Engineer: The target is the N-terminal part of a phage integrase from Pasteurellaceae: MRDLVYSVSVLCKHNKDGSFGTAAERHKSLKSAMQAISDAGYGIRDVKQLKGKHIRFLVEKWKSDPNLSIGTIKNRMSHLRWLAERIGNPRIVERSNSSYAIKNRKYVDNIPIKLKTSLWSV

The starting design is an antibody Fv: VH: QVQLVQSGAEVKKPGASVKVSCKASGYTFTDYAIHWVRQAPGQGLEWMGWIDPYNGFTNFAQIFQGRVTLTRDTSISTAYMDLNRLKSDDTAVYYCARDLAGKSYDYTFGMDVWGAGTTVTVSS VL: DIQMTQSPSSLSASVGDRVTITCQASQDINDDLNWYQQQPGKAPKLLIYDATKLHTGVPSRFSGSGSGTDFTFTISSLQPEDIGTYYCQQGLPPSTFGGGTKLEIK

Modelled complex:
């Protein structure tokens, strides 16, 4: 039976850009991400079926984990962007990490040197 | 009002190339992908490829790989489709169309706004 | 590339009839399937996206169903203005269209 984790593993095996260590770390990161999507009960089985909602799910899961640094989350985002390009749909990942508010709860508390908006009126 | 305005009809000889333009108005050009679709006389629709105007990323149907180039000029909100090494069976109406989803990214590739089409005739 | 098999290639029906058109994908595309109408001499028009969702301004007599590989488009009560060719289109990259169904009014 083929599943989402198998799908990403096949893709990574056929696309070993960069050093051996870089490709291995990307593969490990992406397998873990695809497993998290499957565990959440999304009914997709092929990486070509990924949508923005799956990416947002991953980001919210990672932002809620107190043991993950912002640096780790940004590195995983770069792996997701690499994947999105390889499946021919880079638009499933929003263009900047700030679109996902990756600075988590403290980012929300410190939003926005640039955006003095009604977002904070809540 | 959202609108895609395409360049006029073209007559070409085999071996030549053609460049079709698609000028967008009424929305933020870089927020929506642009698809290119062609239709030979009496035939169905054939998806050629798409471009993200924000960064220039492109993806193509396999049969057009190596013959089609998609570009854009964001300063004038215009997308371009170049098809080279034209053959008589490239005679078709060429459409540009805006992707349904824009920035939402929770979409299938759907095309909600279409240009009126550009007729390209390839004959000896 | 994912192949889309659309049937029938043409059909003729009377005003008031229920019309059904089918598409089959060569692999699982989940709900990434759109339906278009093209009237003679015009650009295509989006009717249904994500297999079942009615696009803004499209009459409710149009509907879509299915997921995975098998999809159905239905017009519940055919009207004279529904003449044209109908296409399915799968939205996974790279995208592909079905062969079309030419609908004529008797």
């Amino acid at each position: 039976m083929r599943d989402l984790v198998y799908s990403v593993s096949v893709l990574c095996k056929h696309n070993k850009d960069g050093s051996f260590g870089t490709a291995a770390e990307r593969h490990k990161s992406l397998k873990s991400a695809m497993q998290a999507i499957s565990d959440a009960g999304y009914g997709i089985r092929d990486v070509k079926q990924l949508k923005g909602k799956h990416i947002r799910f991953l980001v919210e899961k990672w932002k809620s984990d107190p043991n993950l640094s912002i640096g780790t989350i940004k590195n995983r985002m770069s792996h997701l962007r690499w994947l999105a390009e390889r499946i021919g749909n880079p638009r499933i990942v929003e263009r900047s990490n700030s679109s996902y508010a990756i600075k988590n709860r403290k980012y929300v508390d410190n939003i926005p040197i640039k955006l003095k908006t009604s977002l904070w009126s809540v | 009002q959202v609108q895609l305005v395409q360049s006029g009809a073209e007559v070409k000889k085999p071996g030549a190339s053609v460049k079709v333009s698609c000028k967008a108005s009424g929305y933020t050009f870089t927020d929506y992908a642009i698809h290119w679709v062609r239709q030979a006389p009496g035939q169905g629709l054939e998806w050629m490829g798409w471009i993200d105007p924000y960064n220039g990323f492109t993806n193509f149907a396999q049969i057009f790989q190596g013959r089609v180039t998609l570009t854009r000029d964001t300063s004038i909100s215009t997308a371009y489709m170049d098809l080279n090494r034209l053959k008589s069976d490239d005679t078709a109406v060429y459409y540009c169309a805006r992707d349904l989803a824009g920035k939402s990214y929770d979409y299938t590739f759907g095309m909600d706004v279409w240009g009126a089409g550009t007729t390209v005739t390839v004959s000896s | 590339d994912i192949q889309m098999t659309q049937s029938p290639s043409s059909l003729s029906a009377s005003v008031g009839d229920r019309v059904t058109i089918t598409c089959q994908a060569s692999q699982d595309i989940n709900d990434d399937l759109n339906w278009y109408q093209q009237q003679p001499g015009k650009a295509p028009k989006l009717l249904i996206y994500d297999a079942t969702k009615l696009h803004t301004g499209v009459p409710s007599r149009f509907s879509g169903s299915g997921s995975g590989t098998d999809f159905t488009f239905t017009i519940s009560s055919l009207q004279p203005e529904d003449i044209g060719t109908y296409y399915c289109q799968q939205g996974l990259p790279p995208s592909t269209f079905g062969g079309g169904t030419k609908l004529e009014i008797k």

How does it sit?

Analyst: Every structure and effect here comes from computer prediction, not measurement. Numbering is sequential along each chain, and binder residues carry VH or VL.

The Fv covers two positively charged patches. At one, VH D31 and VH D52 form salt bridges with target R95, and VH D52 also pairs with target R91. VH W50, VH Y54 and VH F57 lay their rings against this region. At the other, VH D106 pairs with target R56, and VL D32 with target K51. CDR-H3 spans both patches.

Engineer: VH D106, in CDR-H3, also hydrogen-bonds to the backbone of target K53. Does VH D106E undermine what the starting design does well?

Analyst: Yes, predicted binding falls sharply, and no reliable pose emerges. Glutamate keeps the charge but adds a methylene, so the extra reach may not suit the loop as it stands. The start remains the working design.

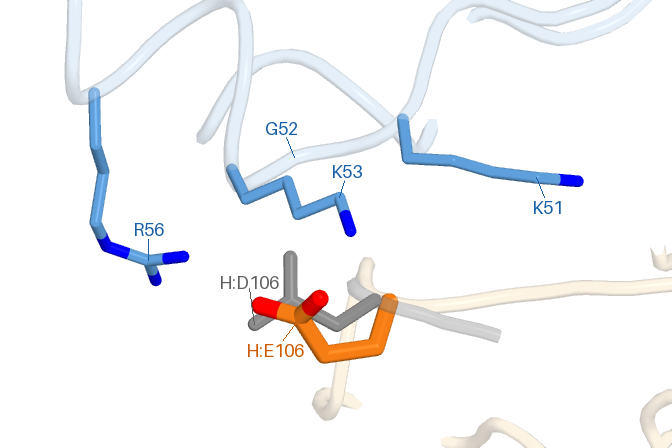
VH D106E, with the old side chain gray, the new one orange, and target K51, G52, K53 and R56 blue. Each close-up shows one of several predicted models, with close polar atoms joined by dashes; the discussion ignores those that don't recur across predictions.

Engineer: VH Y32 in CDR-H1 grazes target R91, and VH Y54 in CDR-H2 rests against target R95. Say whether VH Y32Q + VH Y54E raises predicted binding.

Analyst: It doesn't; it is predicted to lower it greatly, leaving the Fv's placement uncertain. An acid near an arginine might seem attractive, but two aromatic rings go at once, and neither replacement can be blamed alone. Both are dropped.

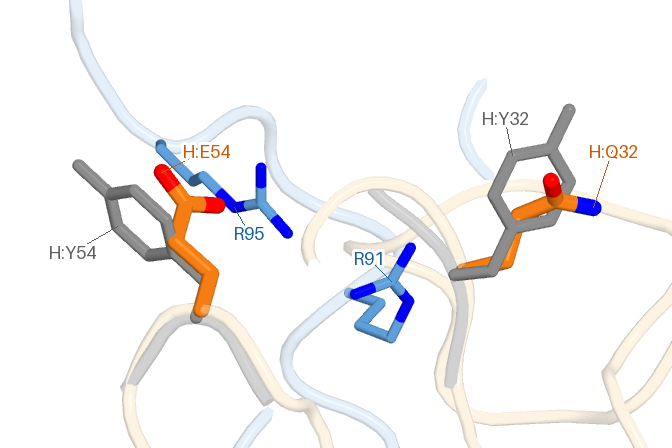
VH Y32Q + VH Y54E laid onto the earlier pose, with target R91 and R95.

Engineer: VH D31, in CDR-H1, has its salt bridge to target R95 and a backbone hydrogen bond to target R91. What's the likely effect of VH D31Y?

Analyst: Likely a large loss in binding, with no dependable pose to inspect. Tyrosine removes a negative charge beside two arginines and adds bulk, and either could matter. The aspartate stays.

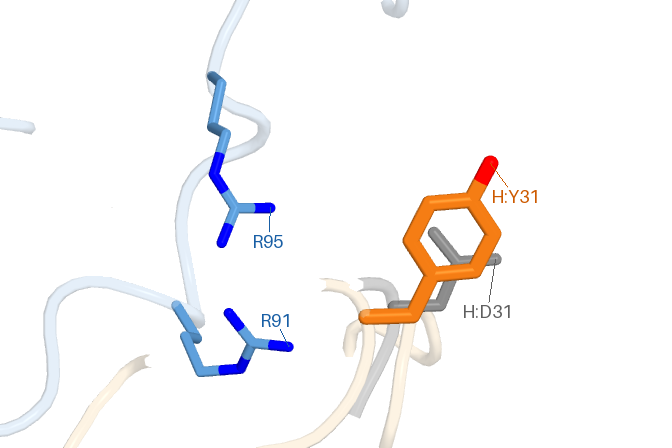
VH D31Y beside target R91 and R95.

Engineer: Back to the ring that lies against target R95. With VH Y54N alone, is the binder predicted to become less sticky?

Analyst: Yes, it is expected to be far less sticky, and its position becomes unclear. A flat aromatic face suits an arginine side chain, and the small amide probably cannot offer the same support. The tyrosine is kept.

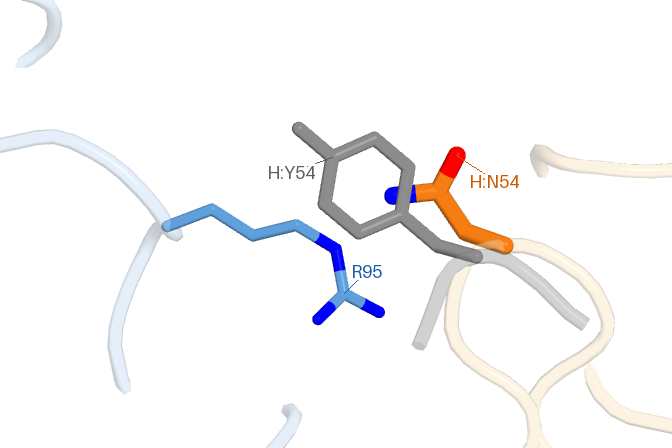
VH Y54N beside target R95.

Engineer: VH T108, in CDR-H3, only brushes target K51. Would ordering VH T108N be expected to give me a better binder than I have now?

Analyst: Yes, a better one by prediction. The asparagine sits against target N89 and hydrogen-bonds to it. Amides can both donate and accept hydrogen bonds, so this replacement plausibly gives a little-used position a polar partner. VH T108N joins the working design.

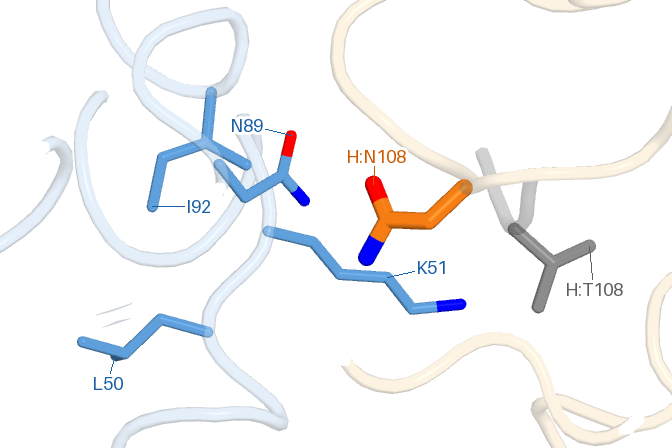
VH T108N among target L50, K51, N89 and I92.

Engineer: VH D106 still holds target R56 and the backbone of target K53. Relative to this new working design, would VH D106E be expected to raise or lower binding?

Analyst: Lower it, most likely, and by a lot. The glutamate keeps the salt bridge to target R56 but loses the bond to the backbone. In these surroundings the longer side chain apparently cannot satisfy both, so it is not adopted.

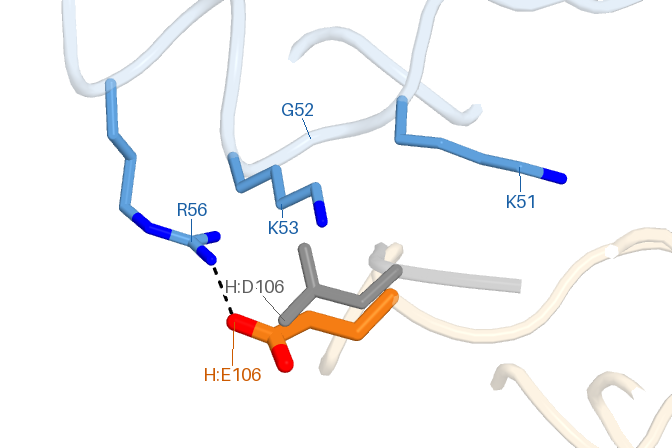
VH D106E near target K51, G52, K53 and R56.

Engineer: Next door, VH Y105 shares a backbone-to-backbone hydrogen bond with target G52 and lies against target R91, I92, V93 and E94. This step changes both neighbours. Does VH Y105R + VH D106E undermine the working design?

Analyst: No, it builds on it, improving predicted binding. VH R105 keeps the bond to target G52 and the contact with I92 and E94. It adds a salt bridge to target E94 and a hydrogen bond to the backbone of target R91, though it sits near the like charges of R91 and R95. VH E106 now reaches both target R56 and the K53 backbone.

Elsewhere, VH D52 gains a salt bridge to target R95 and VH Y107 a backbone bond to target K51, while VH T30 and VH N108 lose their hydrogen bonds to the target. Since the glutamate alone hurts, the arginine may let the loop settle in a way that accommodates it. Both carry forward.

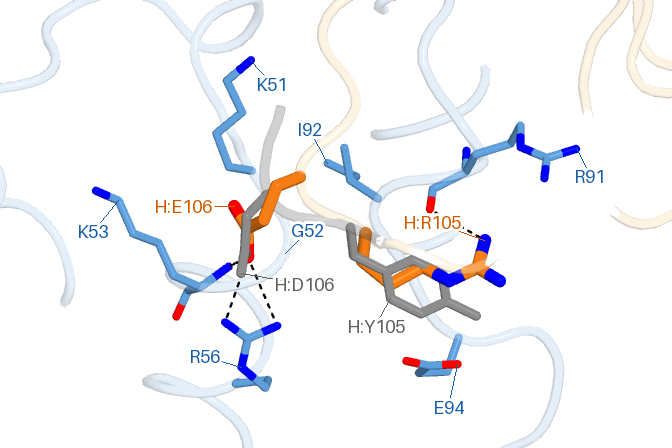
VH Y105R + VH D106E with target K51, G52, K53, R56, R91, I92 and E94.

Engineer: So VH R105 pairs with target E94 but crowds two target arginines. Say whether the neutral VH R105M raises modelled binding.

Analyst: It doesn't; computed binding drops. Methionine touches target R91, I92 and E94, but the salt bridge and the hydrogen bonds to target G52 and R91 disappear. VH T30 regains its bond to target R95, while VH Y107 loses its bond to target K51. Arginine's polar contacts seem to outweigh any repulsion, so it stays.

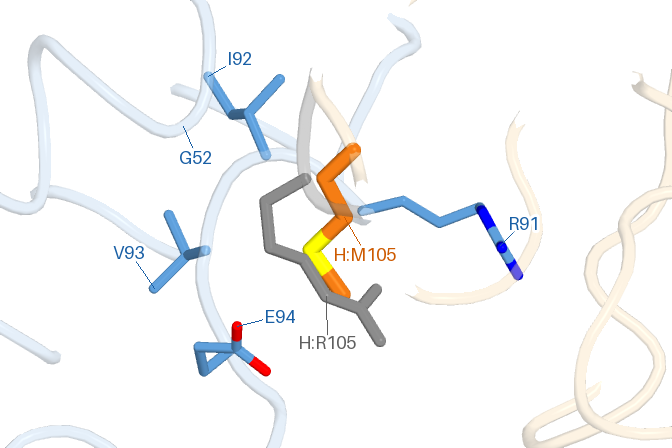
VH R105M with target G52, R91, I92, V93 and E94.

Engineer: VH Y107 bonds through its backbone to target K51 and leans on target N89, R91 and I92. VH Y54 still covers target R95. What's the likely effect of VH Y54T + VH Y107W?

Analyst: Likely a steep loss, with no trustworthy pose. Removing the VH Y54 ring fits the earlier losses there, but tryptophan could also crowd CDR-H3. This step cannot separate the two, and neither is kept.

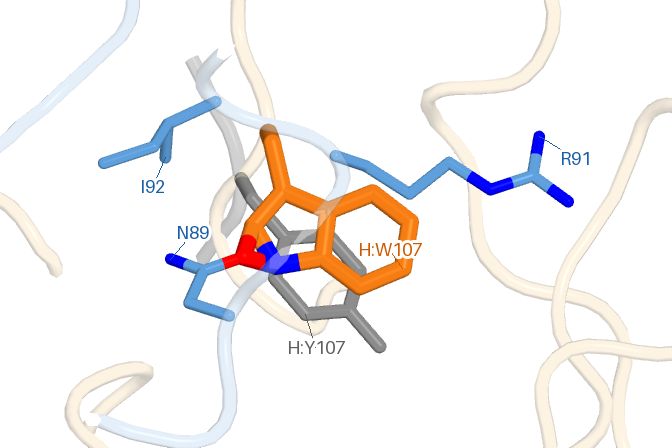
VH Y107W near target N89, R91 and I92.

Engineer: VH D52, in CDR-H2, forms salt bridges with both target R91 and R95. Is VH D52N expected to make the binder less sticky?

Analyst: Yes, much less sticky in the prediction, which no longer settles on a pose. Asparagine is nearly the same size and shape, so the missing charge is the likeliest cause. The working design retains the acid.

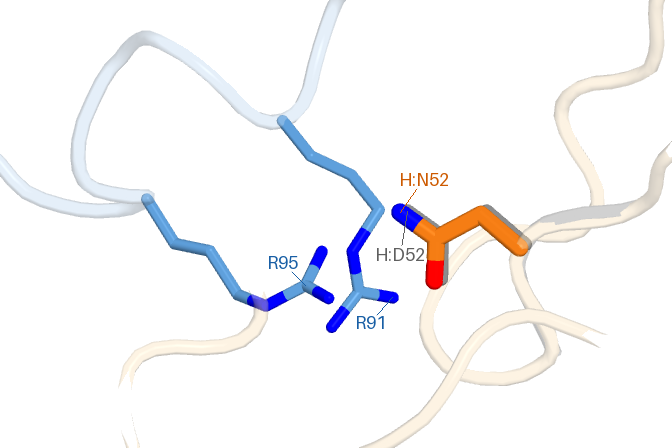
VH D52N laid onto the earlier pose, with target R91 and R95.

Engineer: VH G102, in CDR-H3, hydrogen-bonds through its backbone to target R91. Going by the predictions, would ordering VH G102D give me a better binder?

Analyst: No, it is predicted to be far worse, and no convincing complex appears. Although the charge complements arginine, this spot may have no room for a side chain, or may need a backbone shape that glycine adopts easily. Glycine stays.

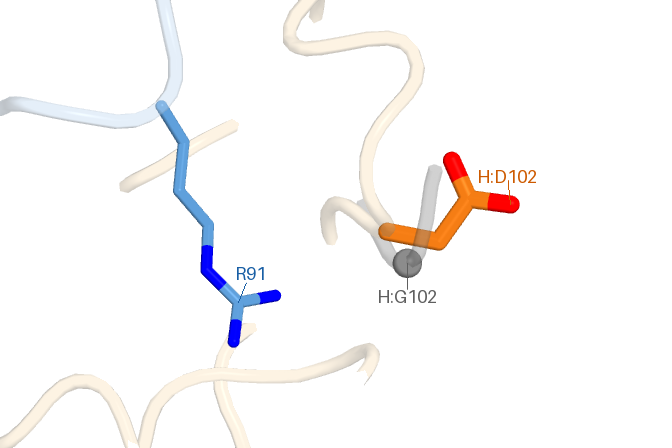
VH G102D beside target R91.

Engineer: VH Y107 still contacts target N89, R91 and I92, with its backbone bonded to target K51. Relative to the working design, would VH Y107S be expected to raise or lower binding?

Analyst: It is predicted to raise it. Serine gives up the ring's packing but keeps the backbone bond, and VH T30 recovers its own to target R95. The contacts don't fully explain the gain, though a smaller residue may ease the fit. VH Y107S is carried forward.

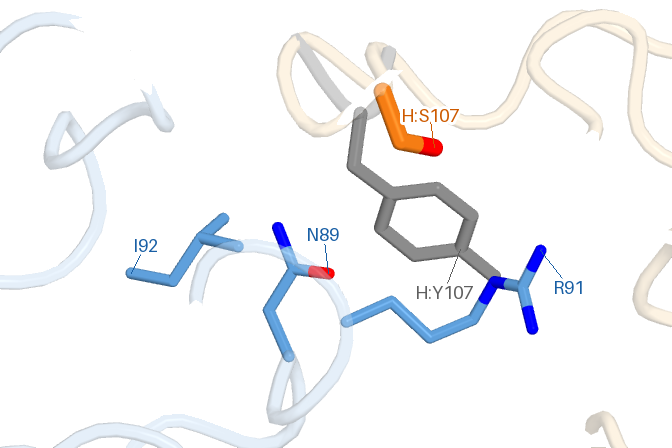
VH Y107S near target N89, R91 and I92.

Engineer: VH G102 still has its backbone bond to target R91. Does the hydrophobic replacement VH G102I undermine the working design?

Analyst: Yes, modelled binding is far weaker. Isoleucine makes only glancing contact with target R91. Along the loop, VH R105 comes away from target E94, VH E106 loses its bond to target G52, and VH S107 its bond to target K51. A new salt bridge between VL D28 and target R45 doesn't compensate. As with aspartate, a side chain here probably distorts CDR-H3, so glycine remains.

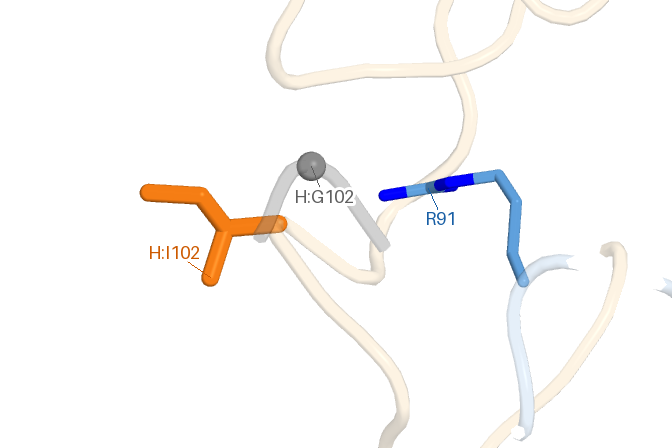
VH G102I beside target R91.

Engineer: Target K51 has a hydrogen bond with the backbone of VH S107 and a salt bridge with VL D32, in CDR-L1. Say whether VH S107L + VL D32S raises computed binding.

Analyst: It doesn't; a large drop is predicted, and the pose is too uncertain to read. Losing the lysine's charge partner could be responsible, as could leucine's branched bulk. The pair is set aside.

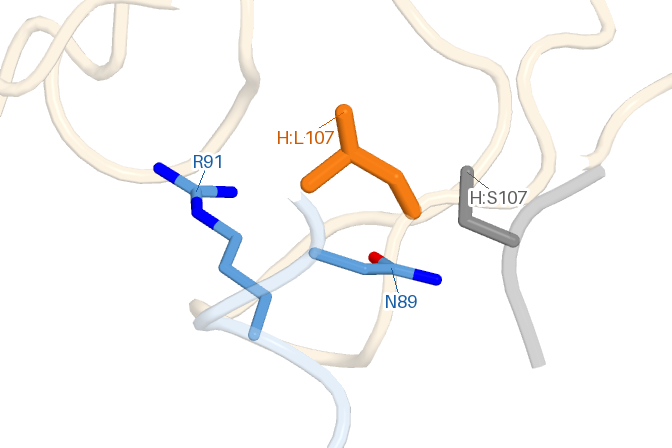
VH S107L near target N89 and R91.

Engineer: What's the likely effect of VL D32Y, which changes only the acid paired with target K51?

Analyst: Likely a heavy loss, again without a clear pose. Tyrosine cannot form that salt bridge, which suggests the lysine needs an acidic partner, although the ring's size may contribute. VL D32 stays.

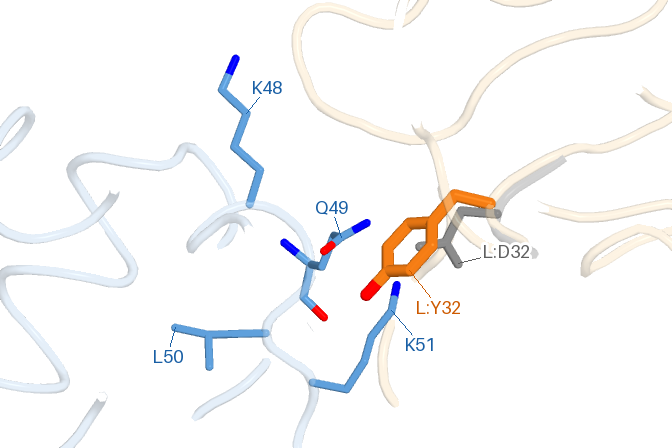
VL D32Y laid onto the earlier pose, with target K48, Q49, L50 and K51.

Engineer: VH E106 now bonds to the backbones of target G52 and K53 and pairs with target R56. Is reverting it, VH E106D, expected to make the binder less sticky?

Analyst: Yes, less sticky by prediction. Aspartate holds target K53 and R56 but loses G52. VH R105 loses its packing against target E94 and VH S107 its bond to target K51, despite gains such as a backbone bond from VH S104 to target R56. The preferred length seems to depend on the surrounding loop: aspartate beside VH Y105, glutamate beside VH R105. Glutamate is kept.

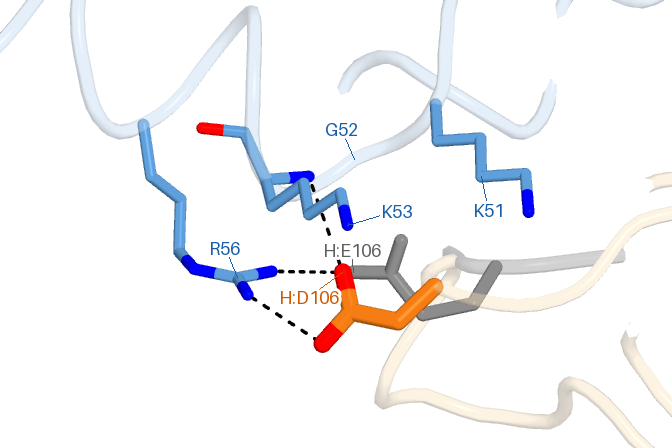
VH E106D with target K51, G52, K53 and R56.

Engineer: Which design comes out best overall?

Analyst: The one carrying VH Y105R + VH D106E + VH Y107S + VH T108N, predicted to bind far better than the start, with a confidently modelled interface: VH: QVQLVQSGAEVKKPGASVKVSCKASGYTFTDYAIHWVRQAPGQGLEWMGWIDPYNGFTNFAQIFQGRVTLTRDTSISTAYMDLNRLKSDDTAVYYCARDLAGKSRESNFGMDVWGAGTTVTVSS VL: DIQMTQSPSSLSASVGDRVTITCQASQDINDDLNWYQQQPGKAPKLLIYDATKLHTGVPSRFSGSGSGTDFTFTISSLQPEDIGTYYCQQGLPPSTFGGGTKLEIK

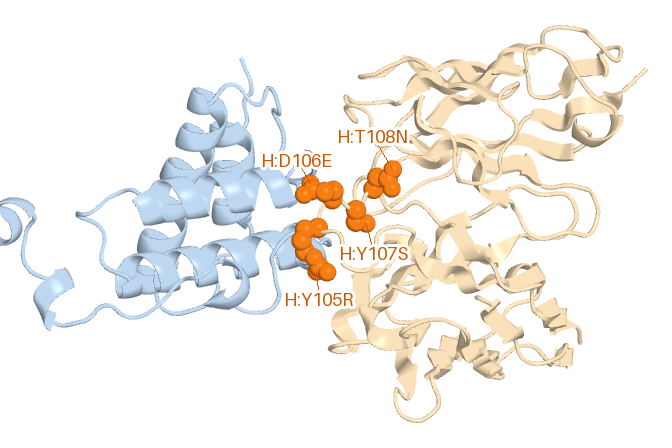
The whole final complex, with the target pale blue, the binder pale orange, and side chains that differ from the start as orange spheres.

Engineer: What does this target want from a binder?

Analyst: The predictions favor acids facing its basic residues: VH D52 at target R91 and R95, VH E106 at target R56, and VL D32 at target K51. They also favor keeping VH D31, the VH Y54 ring against target R95, and glycine at VH 102. VH W50, VH F57, VL L92 and VL P93 supply further packing, though no step tests them.

In CDR-H3, they favor arginine at VH 105 together with glutamate at VH 106, both bonding to the target's backbone, and a small serine at VH 107. Asparagine at VH 108 helps when introduced, although its bond to target N89 does not persist. They argue against neutralizing the acids, removing the VH Y54 ring, adding a side chain at VH 102, or choosing the acid at VH 106 without regard to its neighbour.